The target is a YfcE family phosphodiesterase from Beduini massiliensis. The site is a helix near its N-terminus together with the neighbouring loops, and the binder is a 112-residue nanobody (VHH).

Target sequence: MKIIIMSDSHLKNETVMAIIAHYPDADCYIHCGDVGKPMDQAGIPNFYIVKGNNDYSDFPKELLLTIDHKQFFITHGDPYQVDLGLNELYHTAQQKQADYVLYGHTHHPNQQVINSITFINPGSVAFPRGGQIFVPCYCVLEDDTCHFFHAKTFENIDHLFEPKKRVSLFKRLFGK

Starting nanobody: EVQLVESGGGLVQAGGSLRLSCVASGITISGRAMAWYRQPPGNERDWVATIARDRTRYADSVKGRFTVSRDNAKNTLYLQMNSLEPEDTATYYCWDSRDEIWGQGTLVTVSS

Predicted structure:
């Protein structure tokens, strides 16, 4: 199972299409909302878009998909106040018996597990916001593992999620 | 300065063929995602085709008729357009993902 997860592209349809073209063998492509204008989904099988708070197109408000025998709950997240935390989204995800929750809105890439439910925010392919990661990004969920990539270069950026380590003075002075 | 310059447009009869070129300067196109878009008269830009690494994708309206390719040695992106139809009439633009730069466009007119 290989799923390309994007969000918050805010008029940058070209970037979304470039990411999709980079992964022609993905099982599906998911956009968690805030496209900001119409998006042509024709000719791209299994390309799903949910409606964000800045969308006026007729995207569905949320989706519940079964992919590789797992339940995916997909929402932009704004109806569940994800700016304030995941409590409301978590309760809804439990009611839907979701294995995965894919959301956006915050422009803040994140992955966490709450009571066996995996929550993934791919960040923004266009306009990163404050927090831990300040790059335009998306993620690839493959074999139950989510990896983050730079939206413009397609390079893996998982290293940006690691805590920064100070190089010891000994290493700087003596090369060990 | 980074520039994308399209050429190869013109007037062609329905059923005919054209090959568009997009020559890049100030950047190396190898390894970038690049795309062709078109803007019919009085309409918004529509996606035509994208090439990323060795992978290509096409809009349904052009599948089987258009082929996107590139020549890294010439730093040039191509669009081969076959079996042209009047609804293919548009200004065609190339686009670069990394710098988000557009060319100036080349006009294609398909007469019936």

All structures and effects described here are computed, not measured, and real binding may differ. Residues are numbered sequentially along each chain, without an antibody numbering scheme.

The target helix presents Glu14 and Thr15, then a nonpolar stretch of Met17, Ala18, Ile20 and Ala21, then His22. Its flanking loops supply Lys12, Pro24, Lys152 and Phe154. The starting nanobody, which is the first lead, meets this surface with both CDR and framework residues.

Step 1 changes the binder's Ala33 to Tyr in CDR1, Arg57 to Met in CDR2 and Trp95 to His in CDR3, and modeling suggests a large loss of affinity. The original residues touch the target's Phe154, Ile20 and Ala21, and Glu14 and Ala18, respectively. The variant cannot be placed reliably, so no single substitution can be blamed.

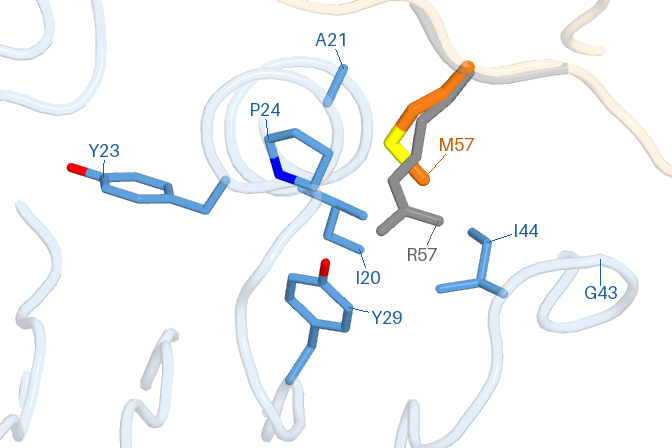
Arg57 to Met, overlaid on the earlier pose near target Ile20, Ala21 and Tyr29, with the old side chain gray, the new one orange and target residues blue. In every panel, a dashed line is a polar contact in that particular model; a bond that most other predictions lack is treated as absent in the text.

Step 2 combines Arg57 to Pro, Tyr58 to Ile and Trp95 to Lys, and the predicted outcome for engagement of the target is a large loss. Tyr58 in CDR2 has no steady contact to give up, but the other two positions lie against the target helix. No dependable pose emerges, and the starting design stays.

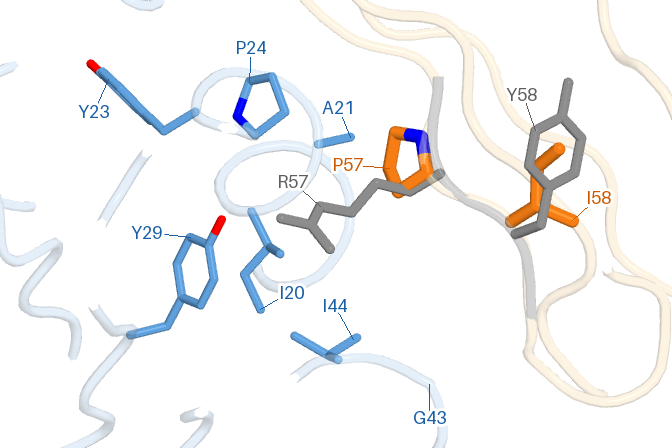
Arg57 to Pro and Tyr58 to Ile, overlaid on the earlier pose near target Ile20, Ala21 and Gly43.

If the binder is given Arg57 to Leu alone, as in step 3, it is expected to bind far better. Leucine gives up a hydrogen bond to target Tyr29 but keeps contact with Ile20 and Ala21, while binder Arg53 gains a hydrogen bond to target His22. A compact hydrocarbon probably suits this nonpolar patch better than a long, charged side chain. This becomes the current lead.

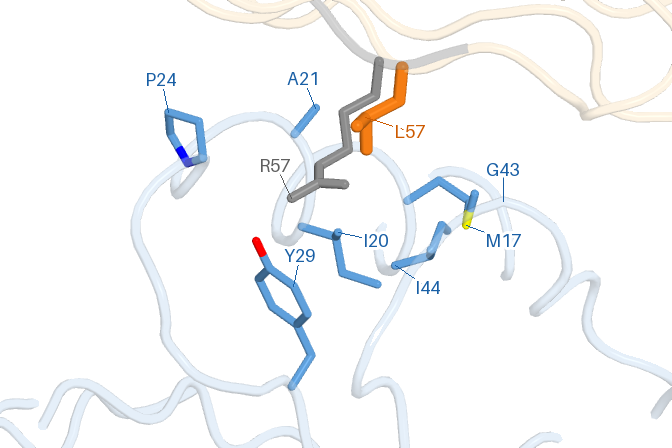
Arg57 to Leu beside target Ile20, Ala21 and Tyr29.

As a result of Ala52 to Arg, Leu57 to Phe and Trp95 to Arg in step 4, predicted affinity falls sharply. Ala52 in CDR2 sits against target Ala21 and His22, where arginine may not fit, though the uncertain pose leaves the cause open.

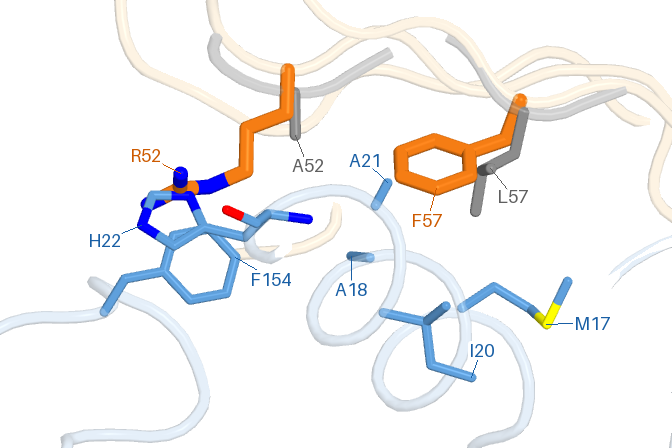
Ala52 to Arg and Leu57 to Phe, overlaid on the earlier pose near target Ile20, Ala21 and His22.

For step 5, consider Glu100 to Asp in CDR3, which worsens modeled binding. Glutamate forms salt bridges with target Lys12 and Lys152 and a hydrogen bond with Thr15. The shorter aspartate keeps only the Lys12 bridge and lies close to target Glu14, which probably repels it. A new hydrogen bond from binder Tyr37 to the Glu14 backbone does not rescue the design.

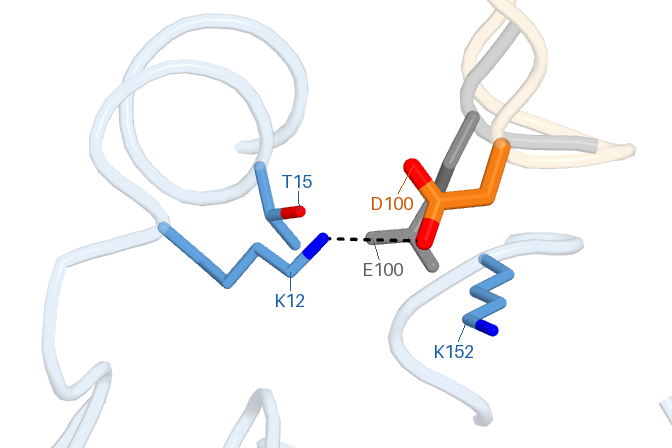
Glu100 to Asp with target Lys12, Thr15 and Lys152.

In step 6, modeling suggests that changing Arg98 to Val in CDR3 increases affinity. Arginine rests against target Thr153, whereas valine only grazes Lys152 and Thr153. The contacts do not explain the gain, although removing a positive charge near Lys152 may help. Val98 joins Leu57 in the current lead.

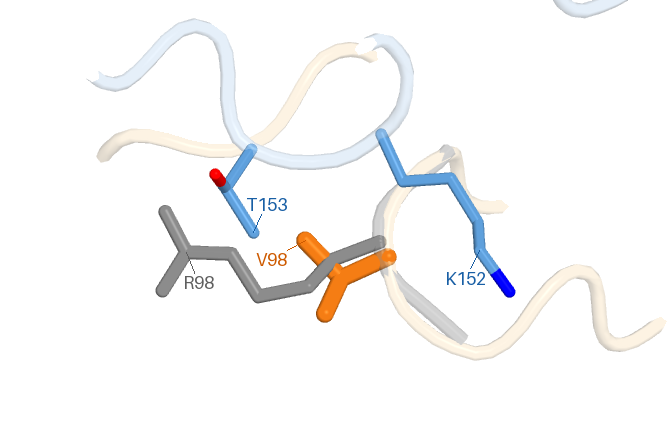
Arg98 to Val near target Lys152 and Thr153.

The predicted outcome of step 7, Ser97 to Leu in CDR3, is a loss. Serine's hydrogen bond to the backbone of target Lys152 gives way to packing against Thr15, Ala18, Lys152 and Phe154. Meanwhile binder Ala33 loses touch with target Ala18, and binder Trp95 and Glu100 with Thr15. In this background, the new packing apparently does not repay what is lost.

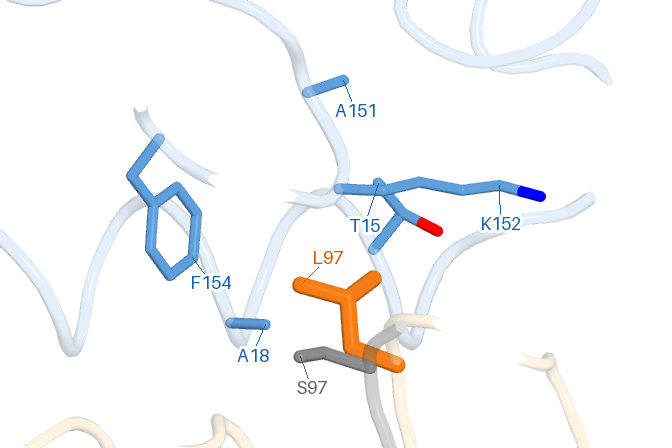
Ser97 to Leu among target Thr15, Ala18, Lys152 and Phe154.

If the binder is given Ala52 to Gln, Trp95 to Tyr and Ser97 to Asp in step 8, it is expected to bind far worse. In the current lead, the first two positions touch the target helix and the third bonds to the Lys152 backbone. The variant has no reliable pose from which to read new contacts.

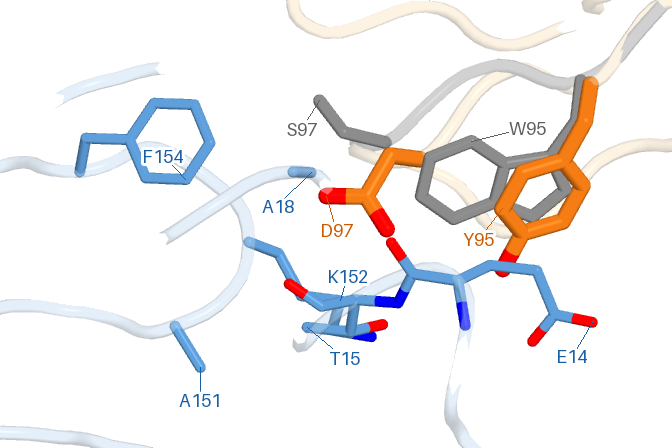
Ser97 to Asp and Trp95 to Tyr, overlaid on the earlier pose near target Glu14, Ala18 and Lys152.

As a result of Thr50 to Trp, Arg55 to Lys and Tyr58 to His in step 9, all in CDR2, computed affinity drops steeply. Thr50 lies against target Ala18 and Ala21, Arg55 hydrogen-bonds to Tyr29 and the Pro24 backbone, and Tyr58 just brushes Gly43. Tryptophan may be too bulky at position 50, but the pose is too uncertain to tell.

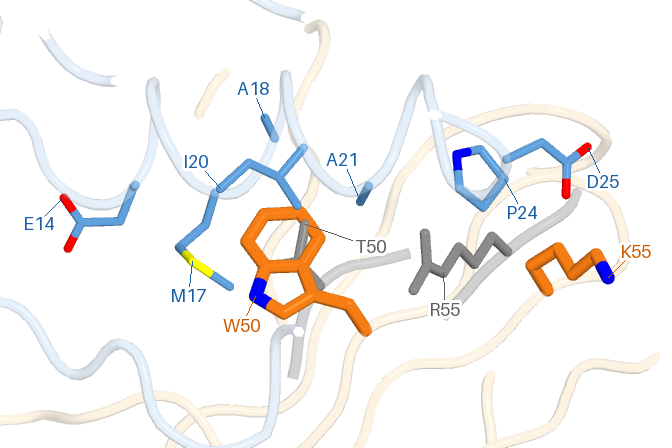
Thr50 to Trp and Arg55 to Lys near target Ala18, Ala21 and Pro24.

For step 10, consider Trp95 to Asn alone, which greatly worsens predicted binding. The tryptophan spans target Glu14, Thr15 and Ala18, and with asparagine the binder finds no convincing placement. A small amide presumably cannot replace the broad ring surface.

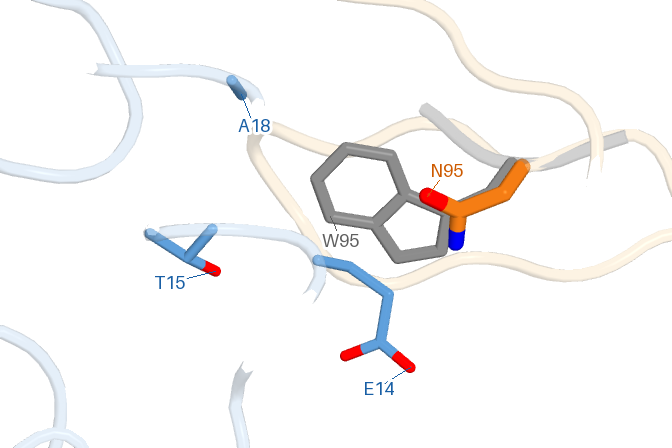
Trp95 to Asn, overlaid on the earlier pose near target Glu14, Thr15 and Ala18.

Step 11 repeats Glu100 to Asp, now alongside Val98, and modeling suggests a loss of affinity. This time aspartate bridges both target Lys12 and Lys152, yet it again lacks the Thr15 hydrogen bond and sits near Glu14. Those shared features are likelier causes than a missing salt bridge. Binder Thr50 also loses target Ala21, while Val98 gains contact with Thr153.

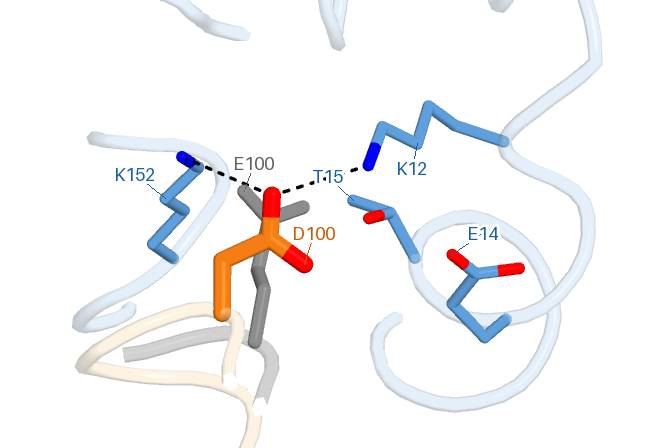
Glu100 to Asp with target Lys12, Glu14, Thr15 and Lys152.

The predicted outcome of step 12, Ser97 to Asp alone, is a large loss. The serine that bonds to the target's Lys152 backbone is gone, and no trustworthy pose remains. A charge may be costly to bury near target Ala18 and Phe154.

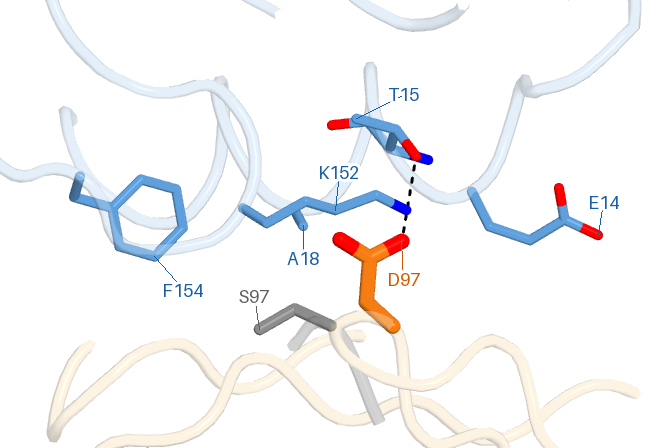
Ser97 to Asp near target Glu14, Ala18, Lys152 and Phe154.

If the binder is given only Trp95 to Tyr, in step 13, it is expected to bind far worse. Tyrosine keeps contact with target Glu14 but not Thr15 or Ala18. Binder Ala33 also loses Ala18, and Glu100 its bond to Thr15. An aromatic ring alone seems insufficient, which suggests that tryptophan's size and shape matter.

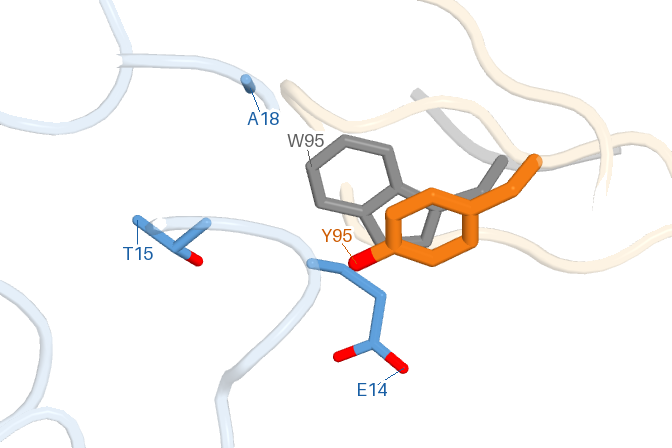
Trp95 to Tyr beside target Glu14, Thr15 and Ala18.

As a result of Ala33 to Phe, Arg55 to Gly and Ser97 to Leu in step 14, predicted affinity decreases greatly. Glycine has no side chain to reach target Pro24 or Tyr29, and Phe33 and Leu97 might compete for the space by target Ala18 and Phe154. Without a settled pose, both explanations are conjecture.

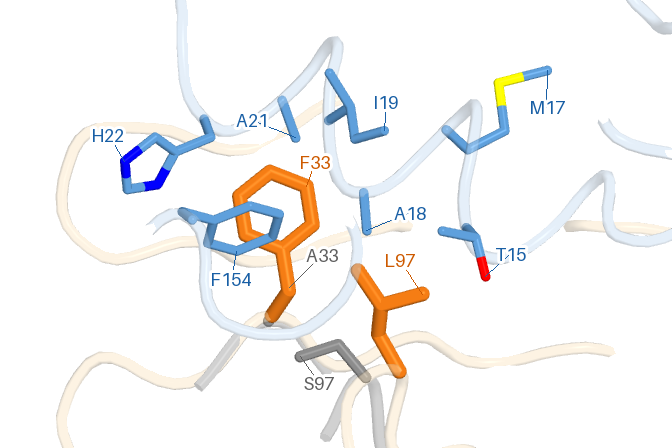
Ser97 to Leu and Ala33 to Phe, overlaid on the earlier pose near target Thr15, Ala18 and Phe154.

For step 15, consider Arg55 to Asn, Ser97 to Leu and Asp99 to Tyr, which together improve modeled binding. Asn55 stays against target Pro24 and trades arginine's hydrogen bonds for one to the Ala21 backbone. Leu97 again replaces serine's bond with packing against target Thr15, Ala18, Lys152 and Phe154, while binder Ala33 loses Ala18, and Trp95 loses Thr15 and Ala18. Position 99 in CDR3 has no steady contact before or after. Since Leu97 alone is unfavorable, the gain seems to need one or both companions. All three enter the current lead.

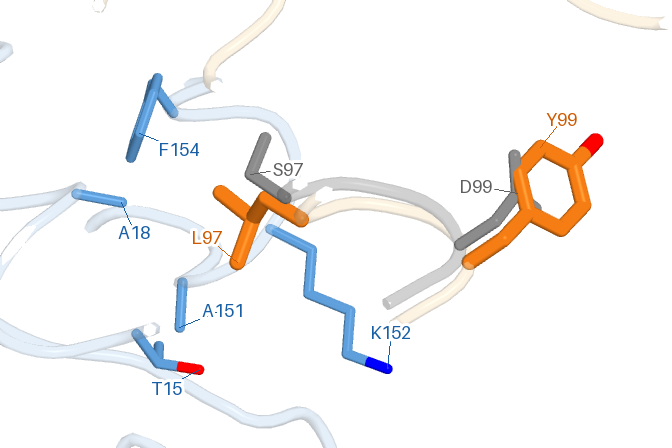
Ser97 to Leu and Asp99 to Tyr with target Thr15, Ala18, Lys152 and Phe154.

Step 16 changes Asn55 to Pro, Leu57 to Tyr and Val98 to His, and modeling suggests a large loss of affinity. Proline lacks the side-chain donor for a bond to target Ala21, tyrosine may crowd Ile20 and Ala21, and Val98 has only a glancing contact with Lys152 to lose. The variant cannot be placed with confidence, so the cause is unresolved.

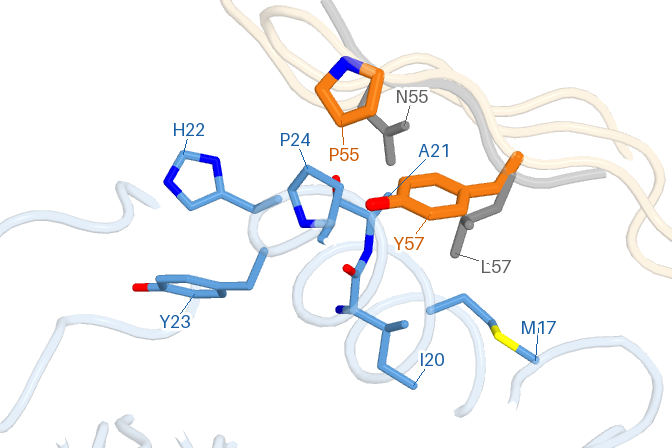
Leu57 to Tyr and Asn55 to Pro, overlaid on the earlier pose near target Ile20, Ala21 and Pro24.

The best design is that of step 15, carrying Arg55 to Asn, Arg57 to Leu, Ser97 to Leu, Arg98 to Val and Asp99 to Tyr. It is predicted to bind far better than the start, with a confidently modeled interface.

Final nanobody: EVQLVESGGGLVQAGGSLRLSCVASGITISGRAMAWYRQPPGNERDWVATIARDNTLYADSVKGRFTVSRDNAKNTLYLQMNSLEPEDTATYYCWDLVYEIWGQGTLVTVSS

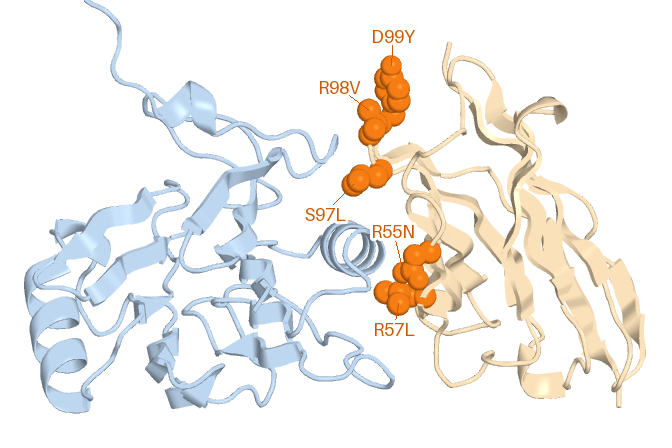
The final complex, with the target pale blue, the binder pale orange and side chains that differ from the start as orange spheres.

Against this target, the predictions favor a binder that covers the nonpolar stretch of the helix with Trp47, Thr50, Ala52 and an aliphatic Leu57, and hydrogen-bonds to the backbone at its end through Arg53 and Asn55. They favor tryptophan at binder position 95, which joins Tyr37 and Trp102 against target Glu14, and a glutamate at 100 to pair with target Lys12 and Lys152. Valine is preferred to arginine at binder position 98, while leucine at 97, by target Phe154, is supported only together with Asn55 and Tyr99.

The predictions disfavor smaller replacements for binder Trp95 and aspartate at 97 or 100. Bulky residues at 33, 50 and 52 and aromatic ones at 57 also look risky, though that evidence comes only from combined substitutions.